Biochemist: The target is the molybdopterin synthase catalytic subunit from Pseudomonadota.

Target sequence: MGITKVIVRHEDFDVSREMEELRKGSGSAGAMVAFTGVVRNRNQGDDIFALTLEHYPGMTESAITAIADKARARWELDDIVVIHRVGRLEVGDQIVLCLVTSAHRGEAFEACEYIMDWLKTEAPFWKKEETPSGSRWVDARESDEKAKARWQ

Starting binder: MKKEIYLLKLGEAIYIAVKEGNKLKMFDLNTQTEIYIESDKEIDIKKFVSFYAKFQEEGDVDLKLLNQ

A model of the two together, with the target as the first chain:
């Protein structure tokens, strides 16, 4: 049985160190898949040079944990690590790390993609974008998600 | 920081949990799965669990039901 690690923090993370920690742990045989998301500039009429991410401590982590649990119900996995940053991030900064290990690479790849797809819709983050013309909060449906996130 | 020990329900699962401020280490009693959570700020258990019971190391018990 593997470990699920869920961290939400301001500080950057070191992918190589996180991978090394998993290799040192029990049950490290098989495949390891790592995904990182990075802040990019957007050129659909707006250049972005920073994002600010906020969340509800505890609530965010529990939502991510629930996603990891669903992945374990679908695939035979060893370890799962999700580290998500919050606070102000600039273009090029790492946003999120998803590490998954399994005896089989196909399951590790599928689970990693599954977790990332569900993070976009289930993890309760607010996002504010900074552009040359000013700042704006993103996502018109956030009010409905906030109401559900308080007690779910 | 003080360690707090809980029996708690998160989603469908029941855990024994150890909380240290912004860190929560949980053990699922059914699947025997270990879960580590770390937040950027102190975790308030009552905001996201449907049930908890707090224990003391000397056997004291602080039982409270949430969201009944």
């Amino acid at each position: 049985m593997g470990i699920t690690k869920v961290i939400v923090r301001h500080e950057d993370f070191d992918v190589s160190r996180e991978m090394e920690e998993l290799r040192k742990g029990s049950g490290s045989a098989g495949a390891m898949v790592a995904f990182t998301g990075v802040v990019r500039n957007r050129n659909q009429g707006d250049d972005i040079f920073a994002l600010t991410l906020e969340h509800y401590p505890g609530m965010t982590e529990s939502a991510i944990t629930a996603i990891a649990d669903k992945a374990r119900a679908r695939w035979e996995l060893d370890d799962i690590v999700v580290i998500h940053r919050v606070g102000r991030l600039e273009v090029g900064d790492q946003i999120v790390l998803c590490l998954v290990t399994s005896a089989h690479r196909g399951e590790a790849f599928e689970a990693c993609e599954y977790i990332m797809d569900w993070l976009k819709t289930e993890a309760p983050f607010w996002k504010k974008e900074e552009t040359p013309s000013g700042s704006r909060w993103v996502d018109a449906r956030e009010s409905d998600e906030k109401a559900k996130a308080r007690w779910q | 920081m003080k360690k707090e020990i809980y029996l708690l329900k998160l989603g469908e699962a029941i855990y024994i949990a150890v909380k240290e401020g912004n860190k929560l280490k949980m053990f699922d009693l059914n699947t025997q799965t270990e879960i580590y959570i770390e937040s950027d700020k102190e975790i308030d258990i009552k905001k996201f669990v449907s049930f908890y019971a707090k224990f003391q190391e000397e056997g004291d018990v602080d039982l409270k039901l949430l969201n009944q």

Structural biologist: Every structure and binding effect we discuss is predicted by computation, not measured.

Biochemist: The first step is I37F. In the binder's fourth strand, I37 rests against target E61. What happens?

Structural biologist: It is predicted to be very harmful. No reliable binding pose emerges, perhaps because the ring is too bulky here. The starting design remains the incumbent.

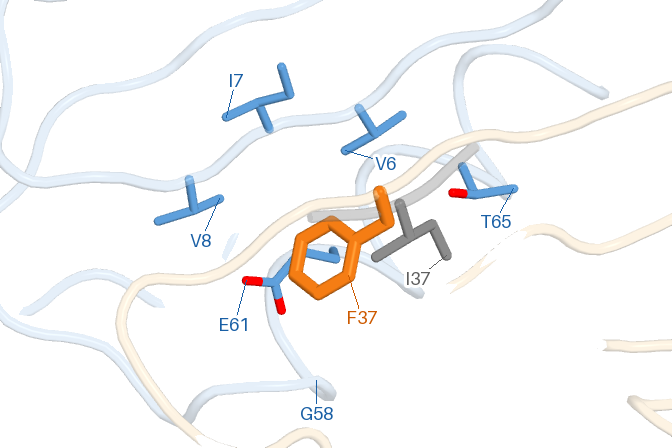
I37F overlaid on the earlier pose near target V6, E61 and T65, with the old side chain gray, the new one orange and target residues blue. Each close-up shows one of several predicted models, with close polar atoms joined by dashes; the text goes by what most predictions agree on, which may be fewer bonds.

Biochemist: And T33R, in the same strand? The threonine only grazes target G2.

Structural biologist: That is computed to be strongly favorable and becomes the incumbent. Arginine lies against target M1 and R72 and hydrogen-bonds to G2's backbone. Its reach apparently outweighs the like charge of R72.

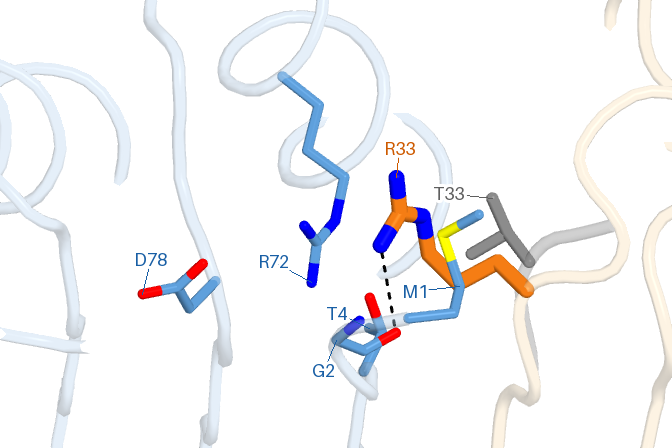
T33R beside target M1, G2 and R72.

Biochemist: What about R33Q, replacing the arginine that makes those contacts?

Structural biologist: The prediction is very harmful, so arginine stays. Glutamine still meets target M1 and R72 but hydrogen-bonds to T4 instead of G2. Length, charge or the particular bond may matter.

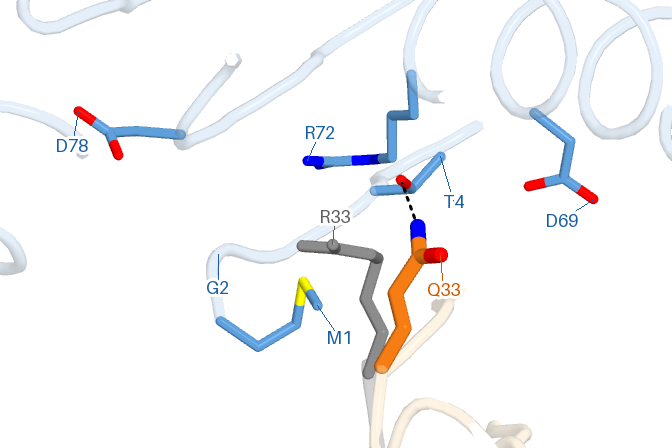
R33Q with target M1, T4 and R72.

Biochemist: Next come K9N and D40T. Binder K9 has no lasting target contact. Loop residue D40 pairs backbones with target V8, touches H10 and V86, and hydrogen-bonds to H55, near acidic E61.

Structural biologist: Together they are computed to be unfavorable and are dropped. N9 makes no lasting contact either. T40 keeps the H55 bond but loses the backbone pairing, while binder R33 loses target M1 and G2. The lost pairing is a plausible cause, though neither replacement is isolated.

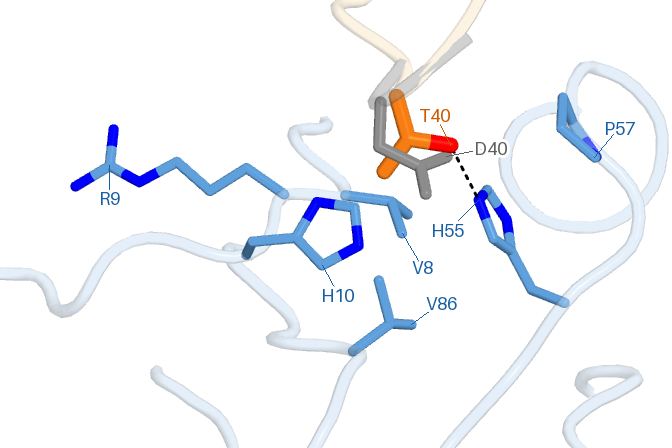
D40T among target V8, H10 and H55.

Biochemist: How about R33W with F48Y? Binder R33 contacts target M1, G2 and R72, and F48, in the helix, touches target G58.

Structural biologist: The pair is predicted to be very harmful, leaving the incumbent unchanged. Tryptophan covers the same residues without the G2 hydrogen bond. Tyrosine adds contact with target M59 and a bond to P57's backbone. Losing arginine may be the cost, as with glutamine, but tyrosine could contribute.

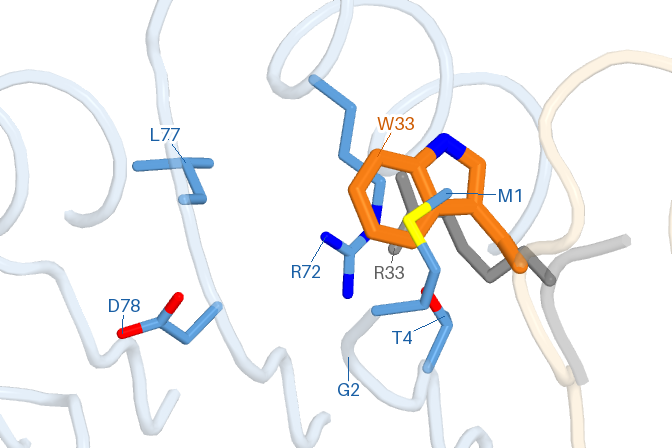
R33W near target M1, G2 and R72.

Biochemist: And D40L alone, at the aspartate that bonds to target V8 and H55?

Structural biologist: It is computed to be strongly unfavorable, with no dependable pose. Leucine's side chain cannot hydrogen-bond, but threonine kept the H55 bond in a variant that also fell behind, so aspartate's shape or charge may count too. D40 stays.

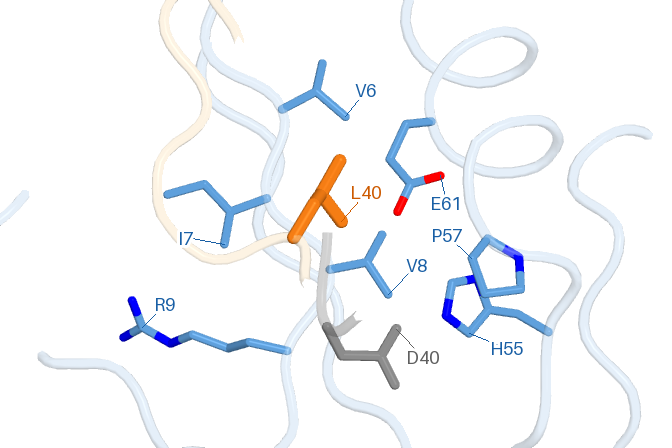
D40L overlaid on the earlier pose near target V8, H55 and E61.

Biochemist: Now L24I and I35T. Binder L24, in the third strand, has no stable target contact; I35, in the fourth, touches target T4 and T65.

Structural biologist: This step is predicted to be helpful, and both enter the incumbent. I24 remains out of contact, T35 touches only T4, and binder I43 gains target G58 and E61. The binder may settle differently, but the credit cannot be divided.

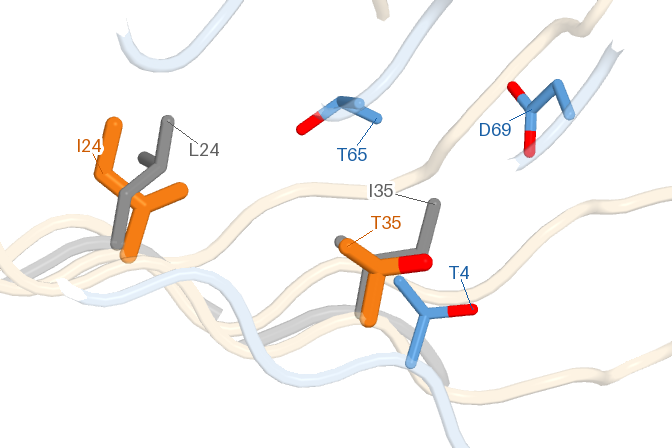
The I35T and L24I step, with target T4, T65 and D69.

Biochemist: What does Y36V do? Binder Y36 pairs backbones with target T4 and V6, and its side chain covers K5 and I7.

Structural biologist: The computed effect is strongly unfavorable, so tyrosine stays. Valine preserves the backbone bonds but loses both side-chain contacts. Strand pairing alone seems insufficient without a large side chain lying across the target strand.

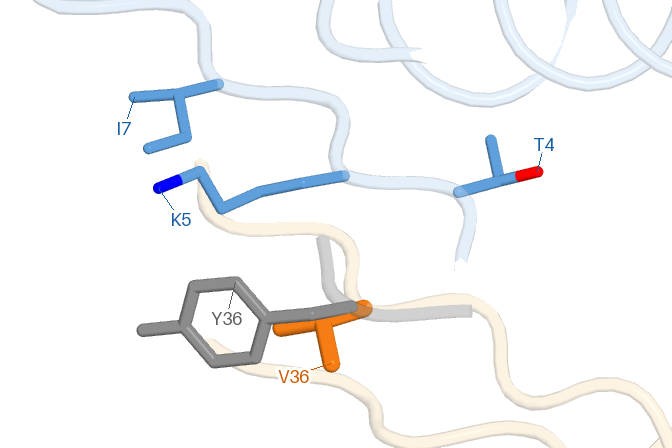
Y36V beside target T4, K5 and I7.

Biochemist: Then I43V, where the binder's loop meets target G58 and E61?

Structural biologist: Valine is predicted to be helpful and joins the incumbent. It scarcely reaches G58, but binder K47 gains a backbone bond with target M59, and binder F48 gains one with target S62. A smaller residue may let the neighboring helix sit closer.

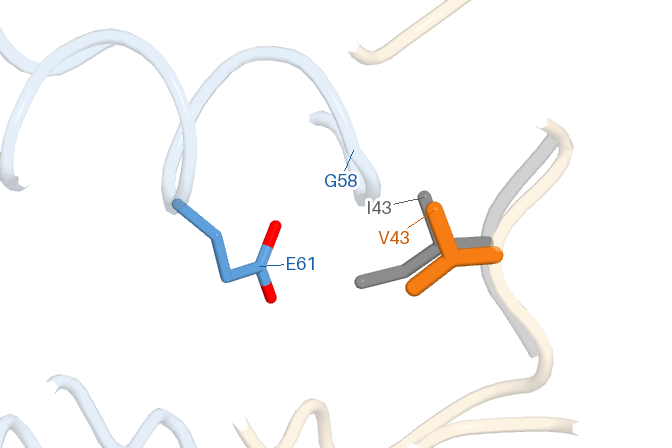
I43V near target G58 and E61.

Biochemist: What of T31F and Q32D? Both original residues, at the start of the fourth strand, just brush target M1.

Structural biologist: They are computed to be unfavorable, and neither is kept. Both still make only glancing contact. Binder R33 gains a salt bridge to target D69 but loses its G2 bond, and binder K47 loses its M59 bond. Those losses may outweigh the gain.

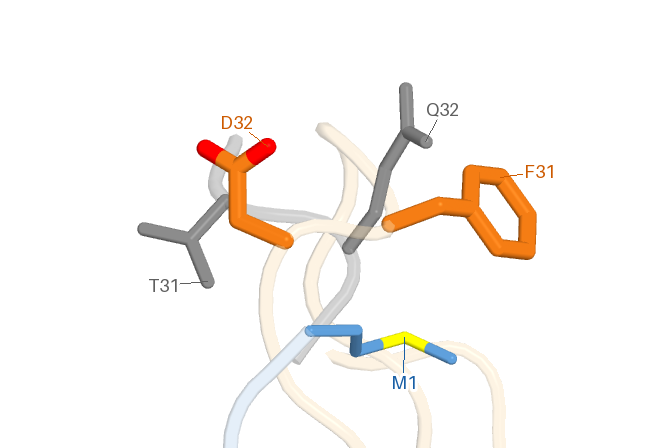
Q32D and T31F with target M1.

Biochemist: Take S39E with K47E. Binder S39, in the loop, hydrogen-bonds to target E61; K47 bonds to target Y56 and the M59 backbone.

Structural biologist: That combination is predicted to be very harmful and is discarded. It yields no trustworthy pose. Added negative charge near target E61 could be repulsive, although either replacement might be responsible.

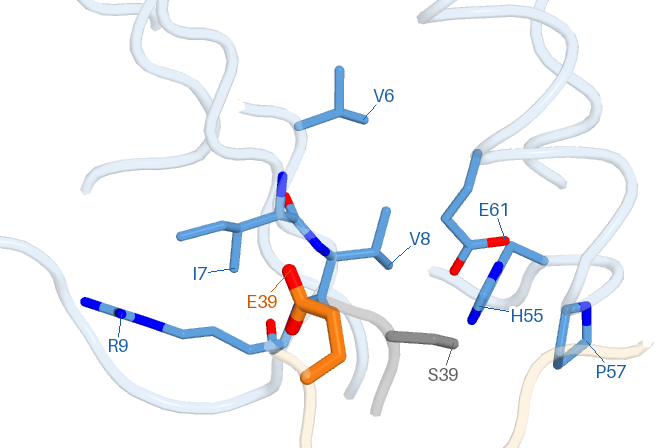
S39E overlaid on the earlier pose near target H55, P57 and E61.

Biochemist: And S39T with V43R? The serine bonds to target E61, while the valine hardly touches target G58.

Structural biologist: These are computed to be strongly unfavorable, again without a credible pose, so the incumbent stands. Arginine might crowd a site where shrinking helped, or threonine's branch might distort the loop.

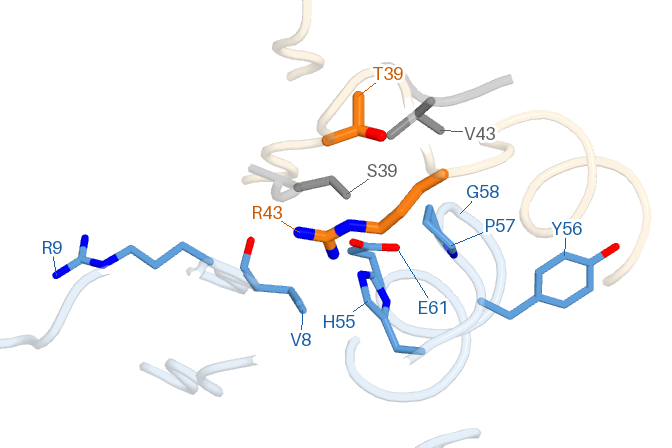
S39T and V43R overlaid on the earlier pose near target G58 and E61.

Biochemist: Next are A17I in the binder's second strand and Q56L in its helix. Neither original residue has a persistent target contact.

Structural biologist: The pair is predicted to be helpful and makes the new incumbent. I17 stays out of contact, while L56 lies against target A66 and K70. Binder F51 gains target Y56, though binder Y15 loses a bond to target D69. Leucine plausibly suits alanine and lysine's hydrocarbon stem, but I17 could help indirectly.

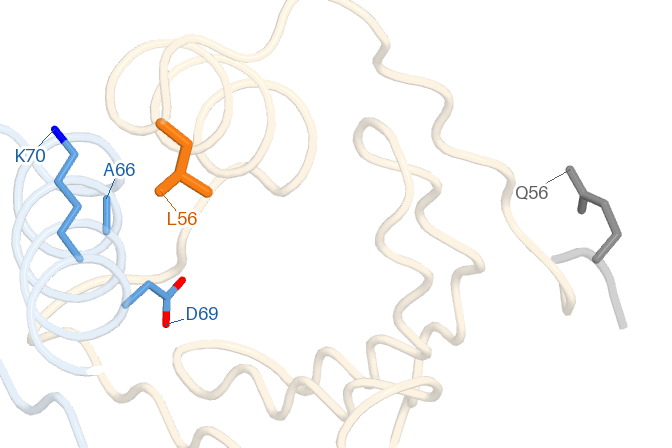
Q56L by target A66, D69 and K70, with the old binder overlaid on the new pose.

Biochemist: What about S39M alone, at the serine bonded to target E61?

Structural biologist: It is predicted to be harmless but no improvement, so serine stays. Methionine touches E61 without the hydrogen bond, while binder D40 gains a backbone bond to E61. Serine's bond therefore seems dispensable.

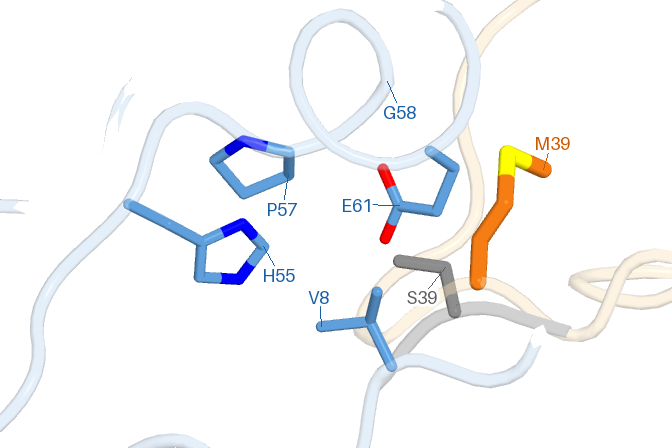
S39M near target V8, P57 and E61.

Biochemist: And K41L? That loop lysine leans on target P57.

Structural biologist: The computed effect is neutral, and the incumbent is retained. Leucine only skims P57, suggesting that this contact contributes little.

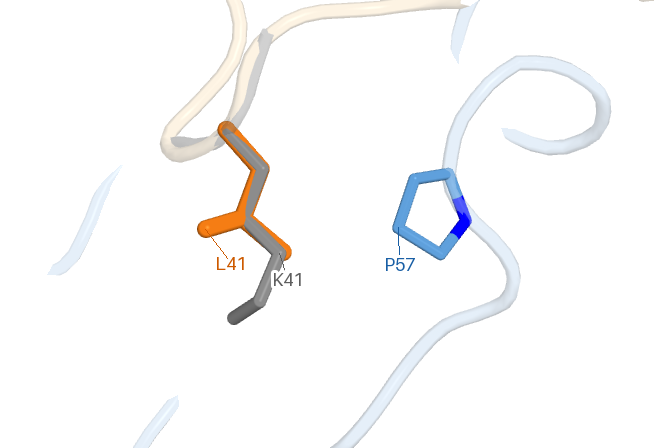
K41L beside target P57.

Biochemist: How do E34Y and E38Q fare? In the fourth strand, E34 pairs backbones with target T4; E38 does so with V6 and V8 and touches I7.

Structural biologist: They are predicted to be harmless, with no gain, and are not adopted. Those contacts all persist, probably because they depend mainly on the backbone.

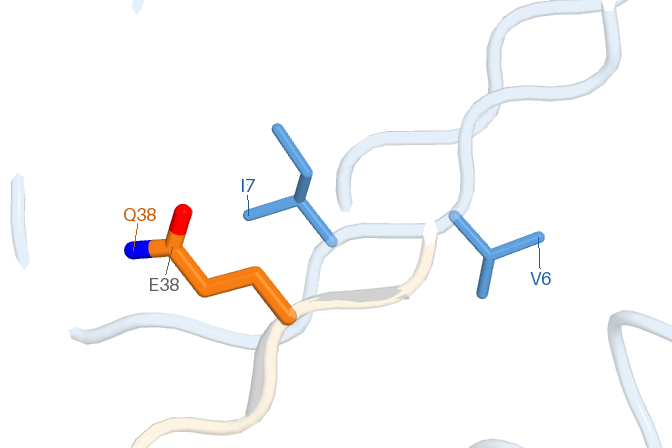
E38Q with target V6 and I7.

Biochemist: Which design comes out best overall?

Structural biologist: The one carrying A17I, L24I, T33R, I35T, I43V and Q56L. It is predicted to bind far better than the start, with a confidently modelled interface.

Final binder: MKKEIYLLKLGEAIYIIVKEGNKIKMFDLNTQRETYIESDKEVDIKKFVSFYAKFLEEGDVDLKLLNQ

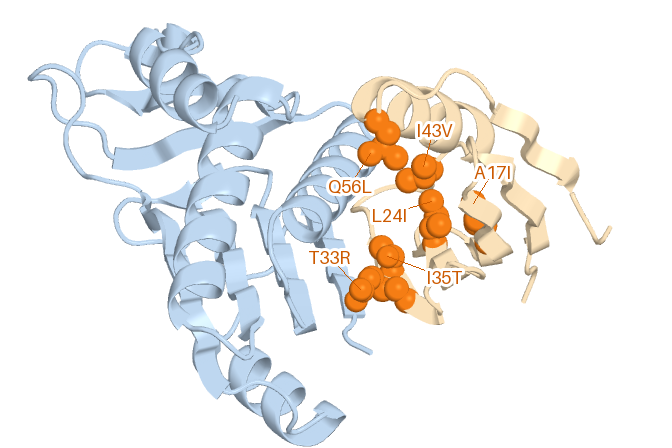
The whole final complex, target pale blue and binder pale orange, with side chains that differ from the start as orange spheres.

Biochemist: So what does this target want from a binder?

Structural biologist: The predictions favor a strand whose backbone, at binder positions 34, 36, 38 and 40, pairs with target T4, V6 and V8. They favor arginine at 33, a large side chain such as tyrosine at 36, isoleucine over phenylalanine at 37, aspartate at 40 by target H55, and compact valine at 43.

The binder's helix supplies the other surface: F48, F51, Y52, F55 and L56 spread aromatic and nonpolar side chains over the target from Y56 to K70, though none of these is tested alone. Binder positions 34, 38 and 41 look tolerant, and 39 accepts methionine. The predictions argue against replacing R33 or D40, shrinking Y36 or enlarging I37 and, less certainly, against bulk at 43 or extra acidic residues near target E61.